Student: The target is a nucleotidyltransferase domain-containing protein from Lachnospiraceae.

Target sequence: MTAQVSKIVENDFRKRLERVLYLIESYGIRYSEIGVFGSYARNDYVAASDIDLCIITDYRPGLKVSGSLREDAEELNVDIVWITPDSFQNSDSRFMTNIRKDYRRVA

Starting nanobody, numbered sequentially along the chain: QVQLVESGGGLVQPGRSLRLSCAASGYIPSIFNRAWYRQAPGKQRELVASISGFGNTEYADSVKGRFTISRDNGKNTVYLQMNSLKPEDTAVYYCNVGGLLYWGQGTQVTVSS

Modelled complex:
């Protein structure tokens, strides 16, 4: 029972992640890498948890494209954070340090 | 649904080479990161090499200059060329796609005189 429920939740995570990565590609987003942080990266999520996704890029798209992607991602319960490569590598902020700590690269 | 199958492992003498292959049994979008990990007995799994959808590569310090990751998008396959093998490279090598999405079952590499 517990193993079956865990498999269902894991399959849902995989599908949502695959779908949002497809959307990012379809919008023509230029990026250095994409990763997951937060509960899904730590493997301590629950079924209601949002997927925390960071897009590492120097080429953040304009508000129309980034807004449309955000709306599509919200339908999938995915929270998108835009980070520059320099910030990801060099920033000492607590926010960035916490992201790097959990980070799991997916693309 | 998608299965990753590693091949090319075996027993070799120090200083020799092996080429590992990882073939996918189904479609995998090119955007997904591909990687090789390894795990020696009693140790945690560690990243060996990765290659992005754009061809950008990363290597563990212990293998830089000796190992090369590459991919053949047409064959849905990723490779690890391992040159100048050392006993410290002995491990089970695992193929990974998408960071969290797909793992192979592993192939044993043993470097021993």
């Amino acid at each position: 029972m517990t193993a079956q429920v865990s498999k269902i939740v894991e399959n849902d995570f995989r599908k949502r992640l695959e779908r949002v990565l497809y959307l990012i590609e379809s919008y023509g987003i230029r990026y250095s890498e994409i990763g997951v942080f937060g509960s899904y990266a730590r493997n301590d999520y629950v079924a209601a948890s949002d997927i925390d996704l960071c897009i590492i890029t120097d080429y953040r798209p304009g508000l129309k494209v980034s807004g449309s992607l955000r709306e599509d991602a919200e339908e999938l319960n995915v929270d998108i954070v835009w980070i520059t490569p320099d910030s990801f590598q060099n920033s000492d902020s607590r926010f960035m340090t916490n992201i790097r700590k959990d980070y799991r690269r997916v693309a | 649904q998608v299965q990753l199958v590693e091949s090319g492992g075996g027993l070799v003498q120090p200083g020799r080479s092996l080429r590992l292959s990882c073939a996918a049994s189904g479609y995998i979008p090119s955007i997904f990161n591909r990687a090789w990990y390894r795990q020696a007995p009693g140790k945690q799994r560690e990243l060996v090499a990765s290659i992005s959808g754009f061809g950008n590569t990363e290597y563990a310090d212990s293998v830089k200059g000796r190992f090369t990751i590459s991919r053949d998008n047409g064959k849905n396959t990723v490779y690890l060329q391992m040159n100048s093998l050392k006993p410290e490279d002995t491990a089970v090598y695992y193929c990974n796609v998408g960071g969290l999405l797909y793992w192979g079952q592993g192939t044993q590499v043993t470097v021993s005189s």

Tutor: All structures and changes in binding here are computed predictions, with no measurement to confirm them.

Student: What happens with F32M+G98V in the binder?

Tutor: F32, in CDR1, rests against target E18 and L21, while G98, in CDR3, grazes target R105 and V106. Computed binding goes down, and the parent sequence stays. No reliable pose emerges, and this step cannot separate the effects of the two swaps.

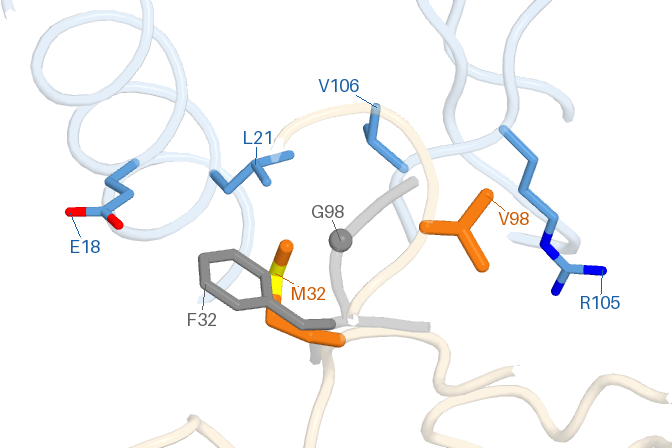
F32M+G98V overlaid on the parent's pose near target E18, L21, R105 and V106, with old side chains gray, new ones orange and target residues blue. Throughout, dashed lines are the polar contacts of just the one model drawn; the discussion ignores those that don't recur across predictions.

Student: And F32L alone, replacing that ring on target E18 and L21?

Tutor: Computed binding is about level, so F32 stays. Leucine only brushes target E18, L21 and V106, but binder I31 gains contact with target E25, which may offset the looser fit.

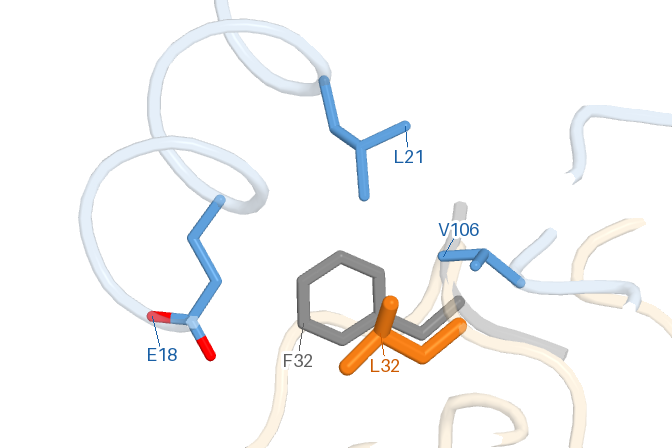
F32L beside target E18, L21 and V106.

Student: What about L100F in CDR3?

Tutor: L100 lies against target F13, V36 and R104. With phenylalanine, computed binding goes up, and this becomes the parent sequence. The ring keeps those partners and adds target L17 and V106, while its backbone hydrogen-bonds to R14. It probably fills this largely hydrophobic site more completely. Binder P29, I31 and L101 also gain contact with target Y22, E25 and E18 respectively, though binder Y102 leaves R14.

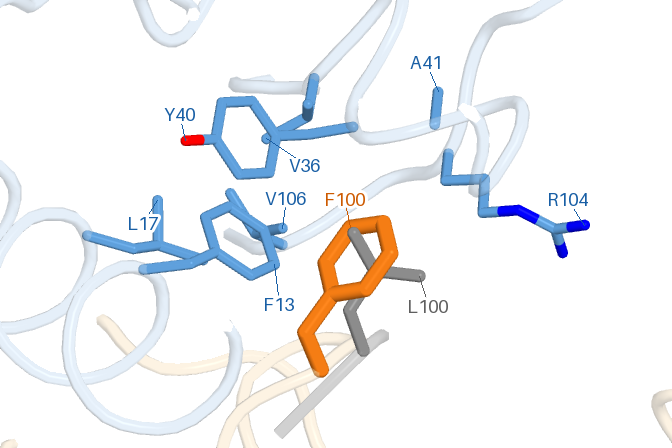
L100F among target F13, L17, V36, R104 and V106.

Student: How does F100M compare?

Tutor: It replaces the ring spanning target F13, L17, V36, R104 and V106. Computed binding goes down, so F100 is kept. Methionine holds only F13 and R104 and lacks the backbone bond to R14. A slim, flexible chain seems a poor substitute for a broad ring here.

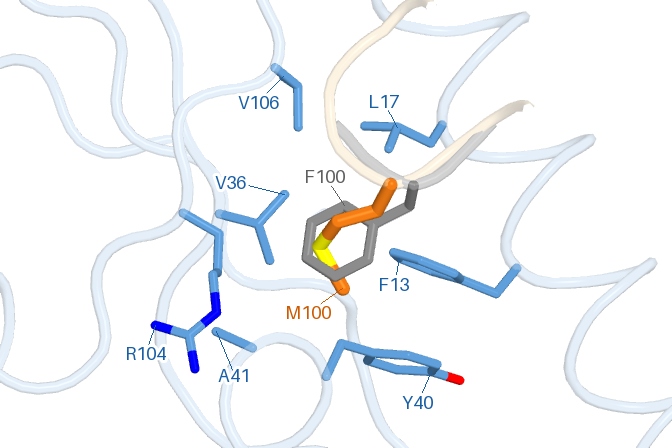
F100M among target F13, L17, V36, R104 and V106.

Student: What does I31L+L101Q do?

Tutor: Binder I31 touches target E25 and Y31, and binder L101 touches target R14, L17 and E18. Computed binding goes down sharply, with no dependable pose, and both swaps are discarded. A polar glutamine might sit badly against L17, but the change in branching at position 31 could also matter.

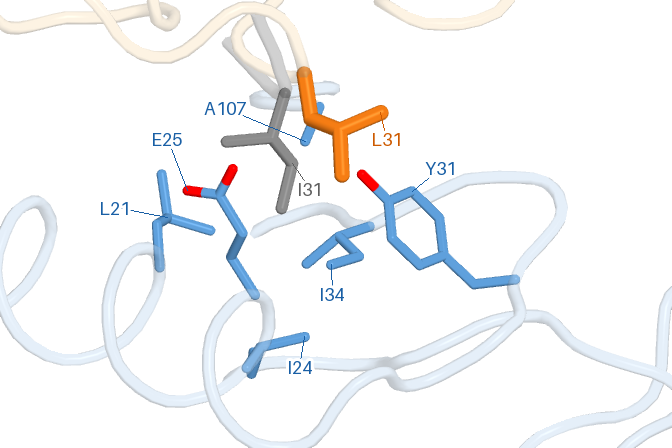
I31L overlaid on the parent's pose near target L21, I24, E25 and Y31.

Student: Suppose we take G98I.

Tutor: In this parent sequence, G98 lightly touches target L17 and V106. The swap sends computed binding far down, so glycine stays. There is no trustworthy pose to inspect. A branched side chain may find no room, or the loop may need backbone angles that glycine adopts easily.

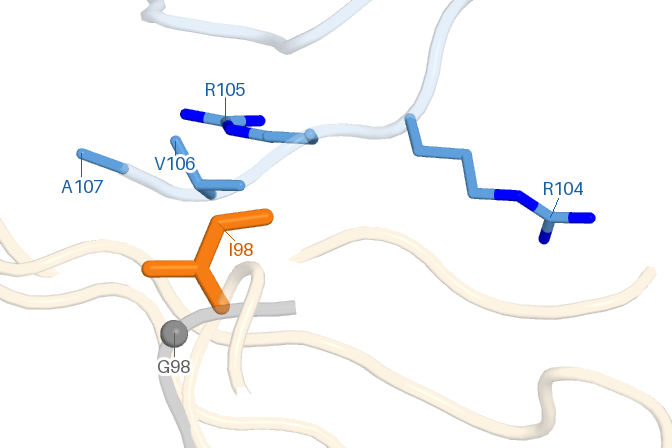
G98I overlaid on the parent's pose near target R104, R105, V106 and A107.

Student: What about I31V, shortening the side chain on target E25 and Y31?

Tutor: Computed binding hardly moves, and the parent sequence keeps I31. Valine retains target E25 but loses Y31, suggesting that this particular contact contributes little.

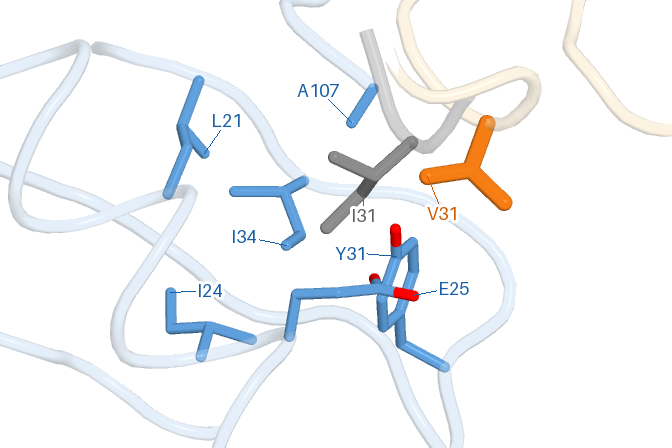
I31V near target L21, I24, E25 and Y31.

Student: And F100D?

Tutor: That puts a short acid where the ring meets target F13, L17, V36, R104 and V106. Computed binding goes down steeply, no convincing pose forms, and the swap is dropped. Although R104 is positively charged, the site is mostly nonpolar. Burying a carboxylate there would probably cost water contacts as well as the ring's packing.

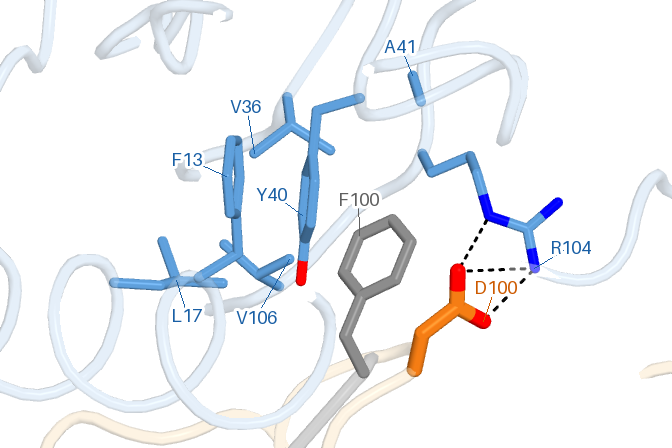
F100D with target F13, L17, V36, R104 and V106.

Student: How does F100I fare in that same site?

Tutor: Down goes computed binding, though less than with aspartate, and F100 remains. Like methionine, isoleucine reaches only target F13 and R104. Binder P29 also loses target Y22, and binder L101 loses E18. With leucine, methionine and isoleucine all behind phenylalanine, the ring's size and shape appear to matter beyond hydrophobicity.

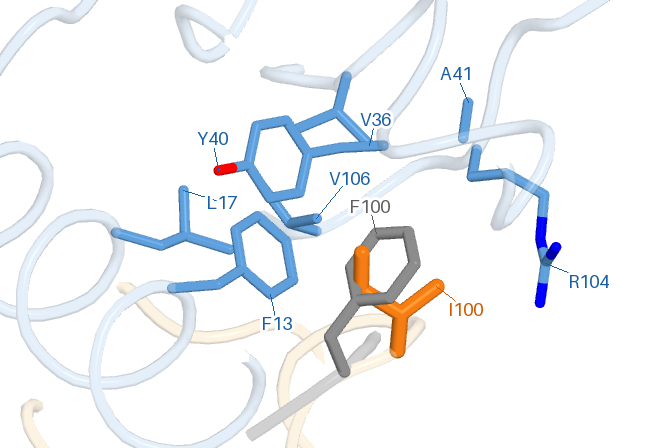
F100I among target F13, L17, V36, R104 and V106.

Student: What comes of I28A+P29G in CDR1?

Tutor: Binder I28 has no consistent partner, and P29 leans on target Y22. Computed binding goes up, and both swaps enter the parent sequence. A28 grazes Y22, the G29 backbone hydrogen-bonds to it, and binder Y27 and F32 now pack against it too. A more pliable, less bulky loop may settle around that tyrosine, though neither swap can be credited alone.

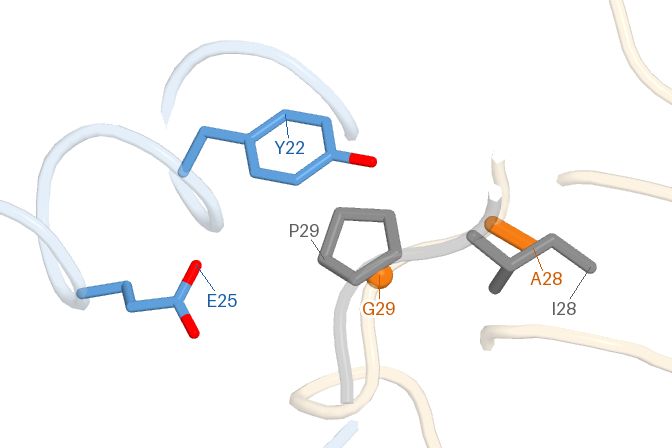
I28A+P29G near target Y22 and E25.

Student: What about L101F?

Tutor: L101 sits on target R14, L17 and E18. This step brings computed binding down a long way, so leucine stays. The ring meets target E10, F13 and R14 instead, while binder F100 loses L17 and binder N33 loses R105. It probably cannot fit leucine's spot and disturbs the surrounding packing.

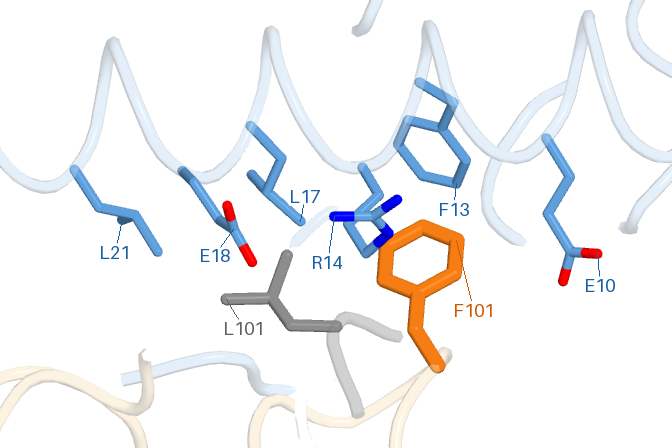
L101F near target E10, F13, R14, L17 and E18.

Student: And N33L?

Tutor: Binder N33 lies along target strand residues R105, V106 and A107, with a backbone-to-backbone hydrogen bond to V106. Computed binding goes up, and L33 joins the parent sequence. Leucine keeps all these contacts, including the bond, which needs no polar side chain. Nearby, binder S30 gains a hydrogen bond to target E25, and binder I31 packs against L21 and I24. Leucine may suit the strand's nonpolar surface better and help seat CDR1.

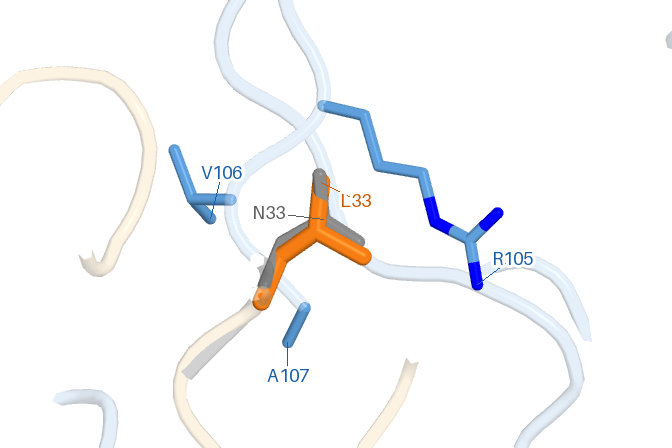
N33L against target R105, V106 and A107.

Student: What happens with G99D+L101Y?

Tutor: Binder G99 skims target R104, R105 and V106, and L101 rests on target R14, L17 and E18. Computed binding goes down heavily, and neither swap is kept. The pose shifts: D99 forms a salt bridge with target R14 and a backbone bond to R104, while Y101 moves to target R42 and N43. Despite some new contacts, CDR1 loses its hydrogen bonds to target Y22 and E25. The salt bridge apparently cannot repay that rearrangement, and either swap could be the cause.

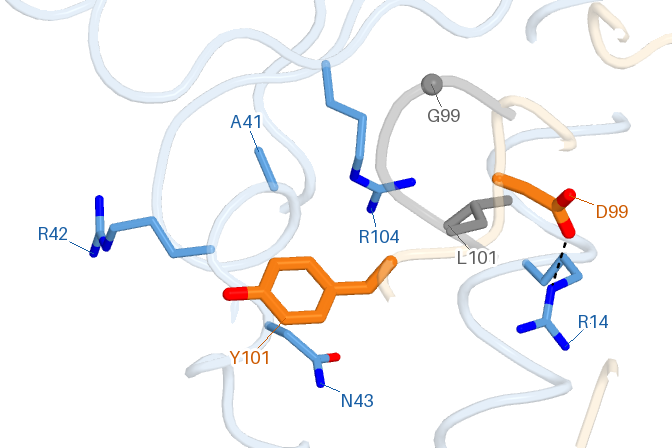
G99D+L101Y near target R14, R42, N43 and R104, with the old binder overlaid on the new pose.

Student: How about Y27K?

Tutor: Binder Y27 packs against target Y22. With lysine, computed binding goes down, so the tyrosine stays. K27 merely brushes target E18 and Y22. Having an acid nearby seems not to make up for the lost contact between aromatic rings.

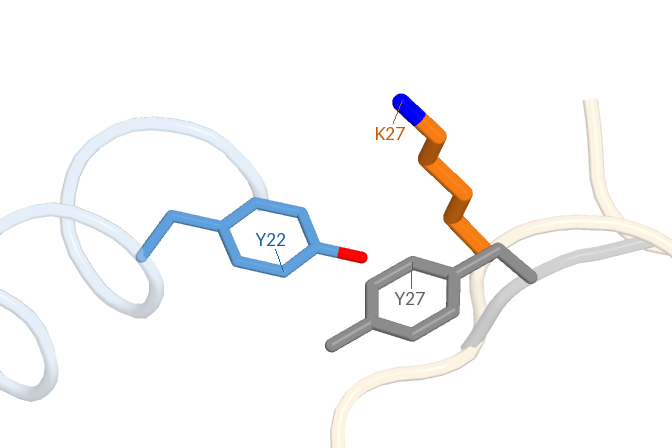
Y27K beside target Y22.

Student: And F32S?

Tutor: F32 now covers target E18, L21 and Y22. Computed binding goes down by a wide margin, and F32 is retained. Serine makes only glancing contact with target L21 and V106, and binder G29 loses its bond to Y22. Since leucine was tolerated in an earlier parent sequence, the likely need is hydrophobic bulk, which serine lacks.

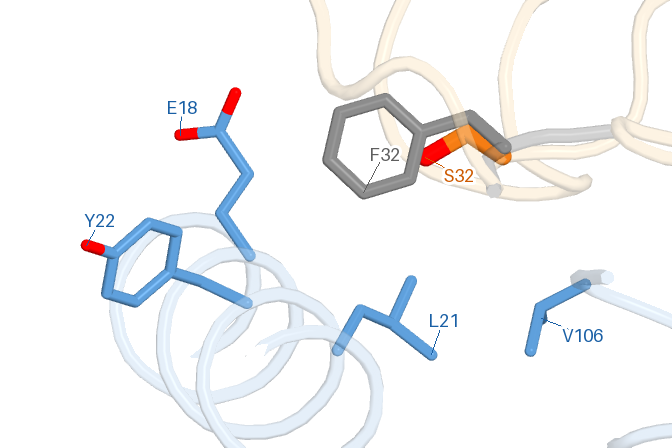
F32S near target E18, L21, Y22 and V106.

Student: What does G98V do on its own?

Tutor: G98 still just grazes target L17 and V106. Computed binding goes far down, again without a credible pose, and glycine stays. This matches G98I and could explain the result of F32M+G98V, although methionine's own effect remains unknown. A residue with little contact can evidently still be hard to replace.

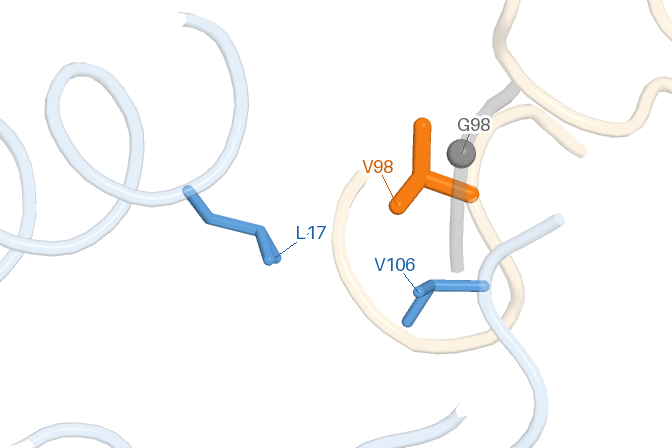
G98V near target L17 and V106.

Student: Which design comes out best overall?

Tutor: The one carrying I28A+P29G+N33L+L100F. Its computed binding is far above the start's, and its interface is confidently predicted.

Final sequence: QVQLVESGGGLVQPGRSLRLSCAASGYAGSIFLRAWYRQAPGKQRELVASISGFGNTEYADSVKGRFTISRDNGKNTVYLQMNSLKPEDTAVYYCNVGGFLYWGQGTQVTVSS

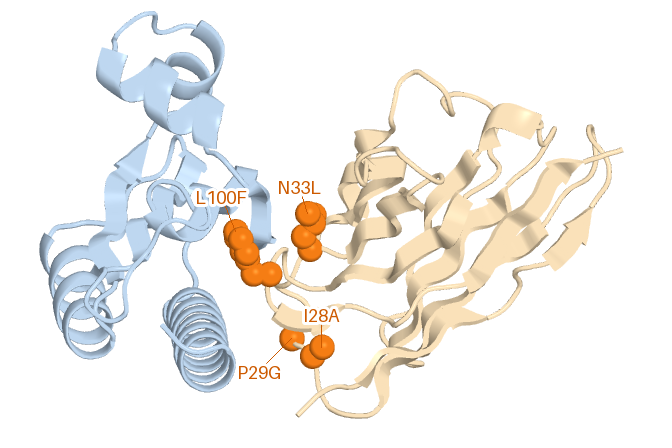
The whole final complex, with the target pale blue, the binder pale orange and side chains that differ from the start as orange spheres.

Student: So what does this target want from a binder?

Tutor: In CDR3, the predictions favor phenylalanine at 100 to fill the site formed by target F13, L17, V36, R104 and V106. They favor leucine at 101 against target R14, L17 and E18, and glycine at 98.

In CDR1, they favor tyrosine at 27 and the A28 and G29 pair around target Y22, a large hydrophobic residue at 32 over L21, and leucine at 33, with its backbone bonded to target V106. Position 31 accepts isoleucine or valine. Binder S30 and Y102 hydrogen-bond to target E25 and E18 respectively, and binder F54 touches target Y31, but none of these was varied.

The predictions argue against branched side chains at 98, an acid or aliphatic substitutes at 100, phenylalanine at 101, serine at 32 and lysine at 27. Although the site has charged residues, no step that introduces a charge raises computed binding, and the favored side chains are mainly hydrophobic ones that fit closely.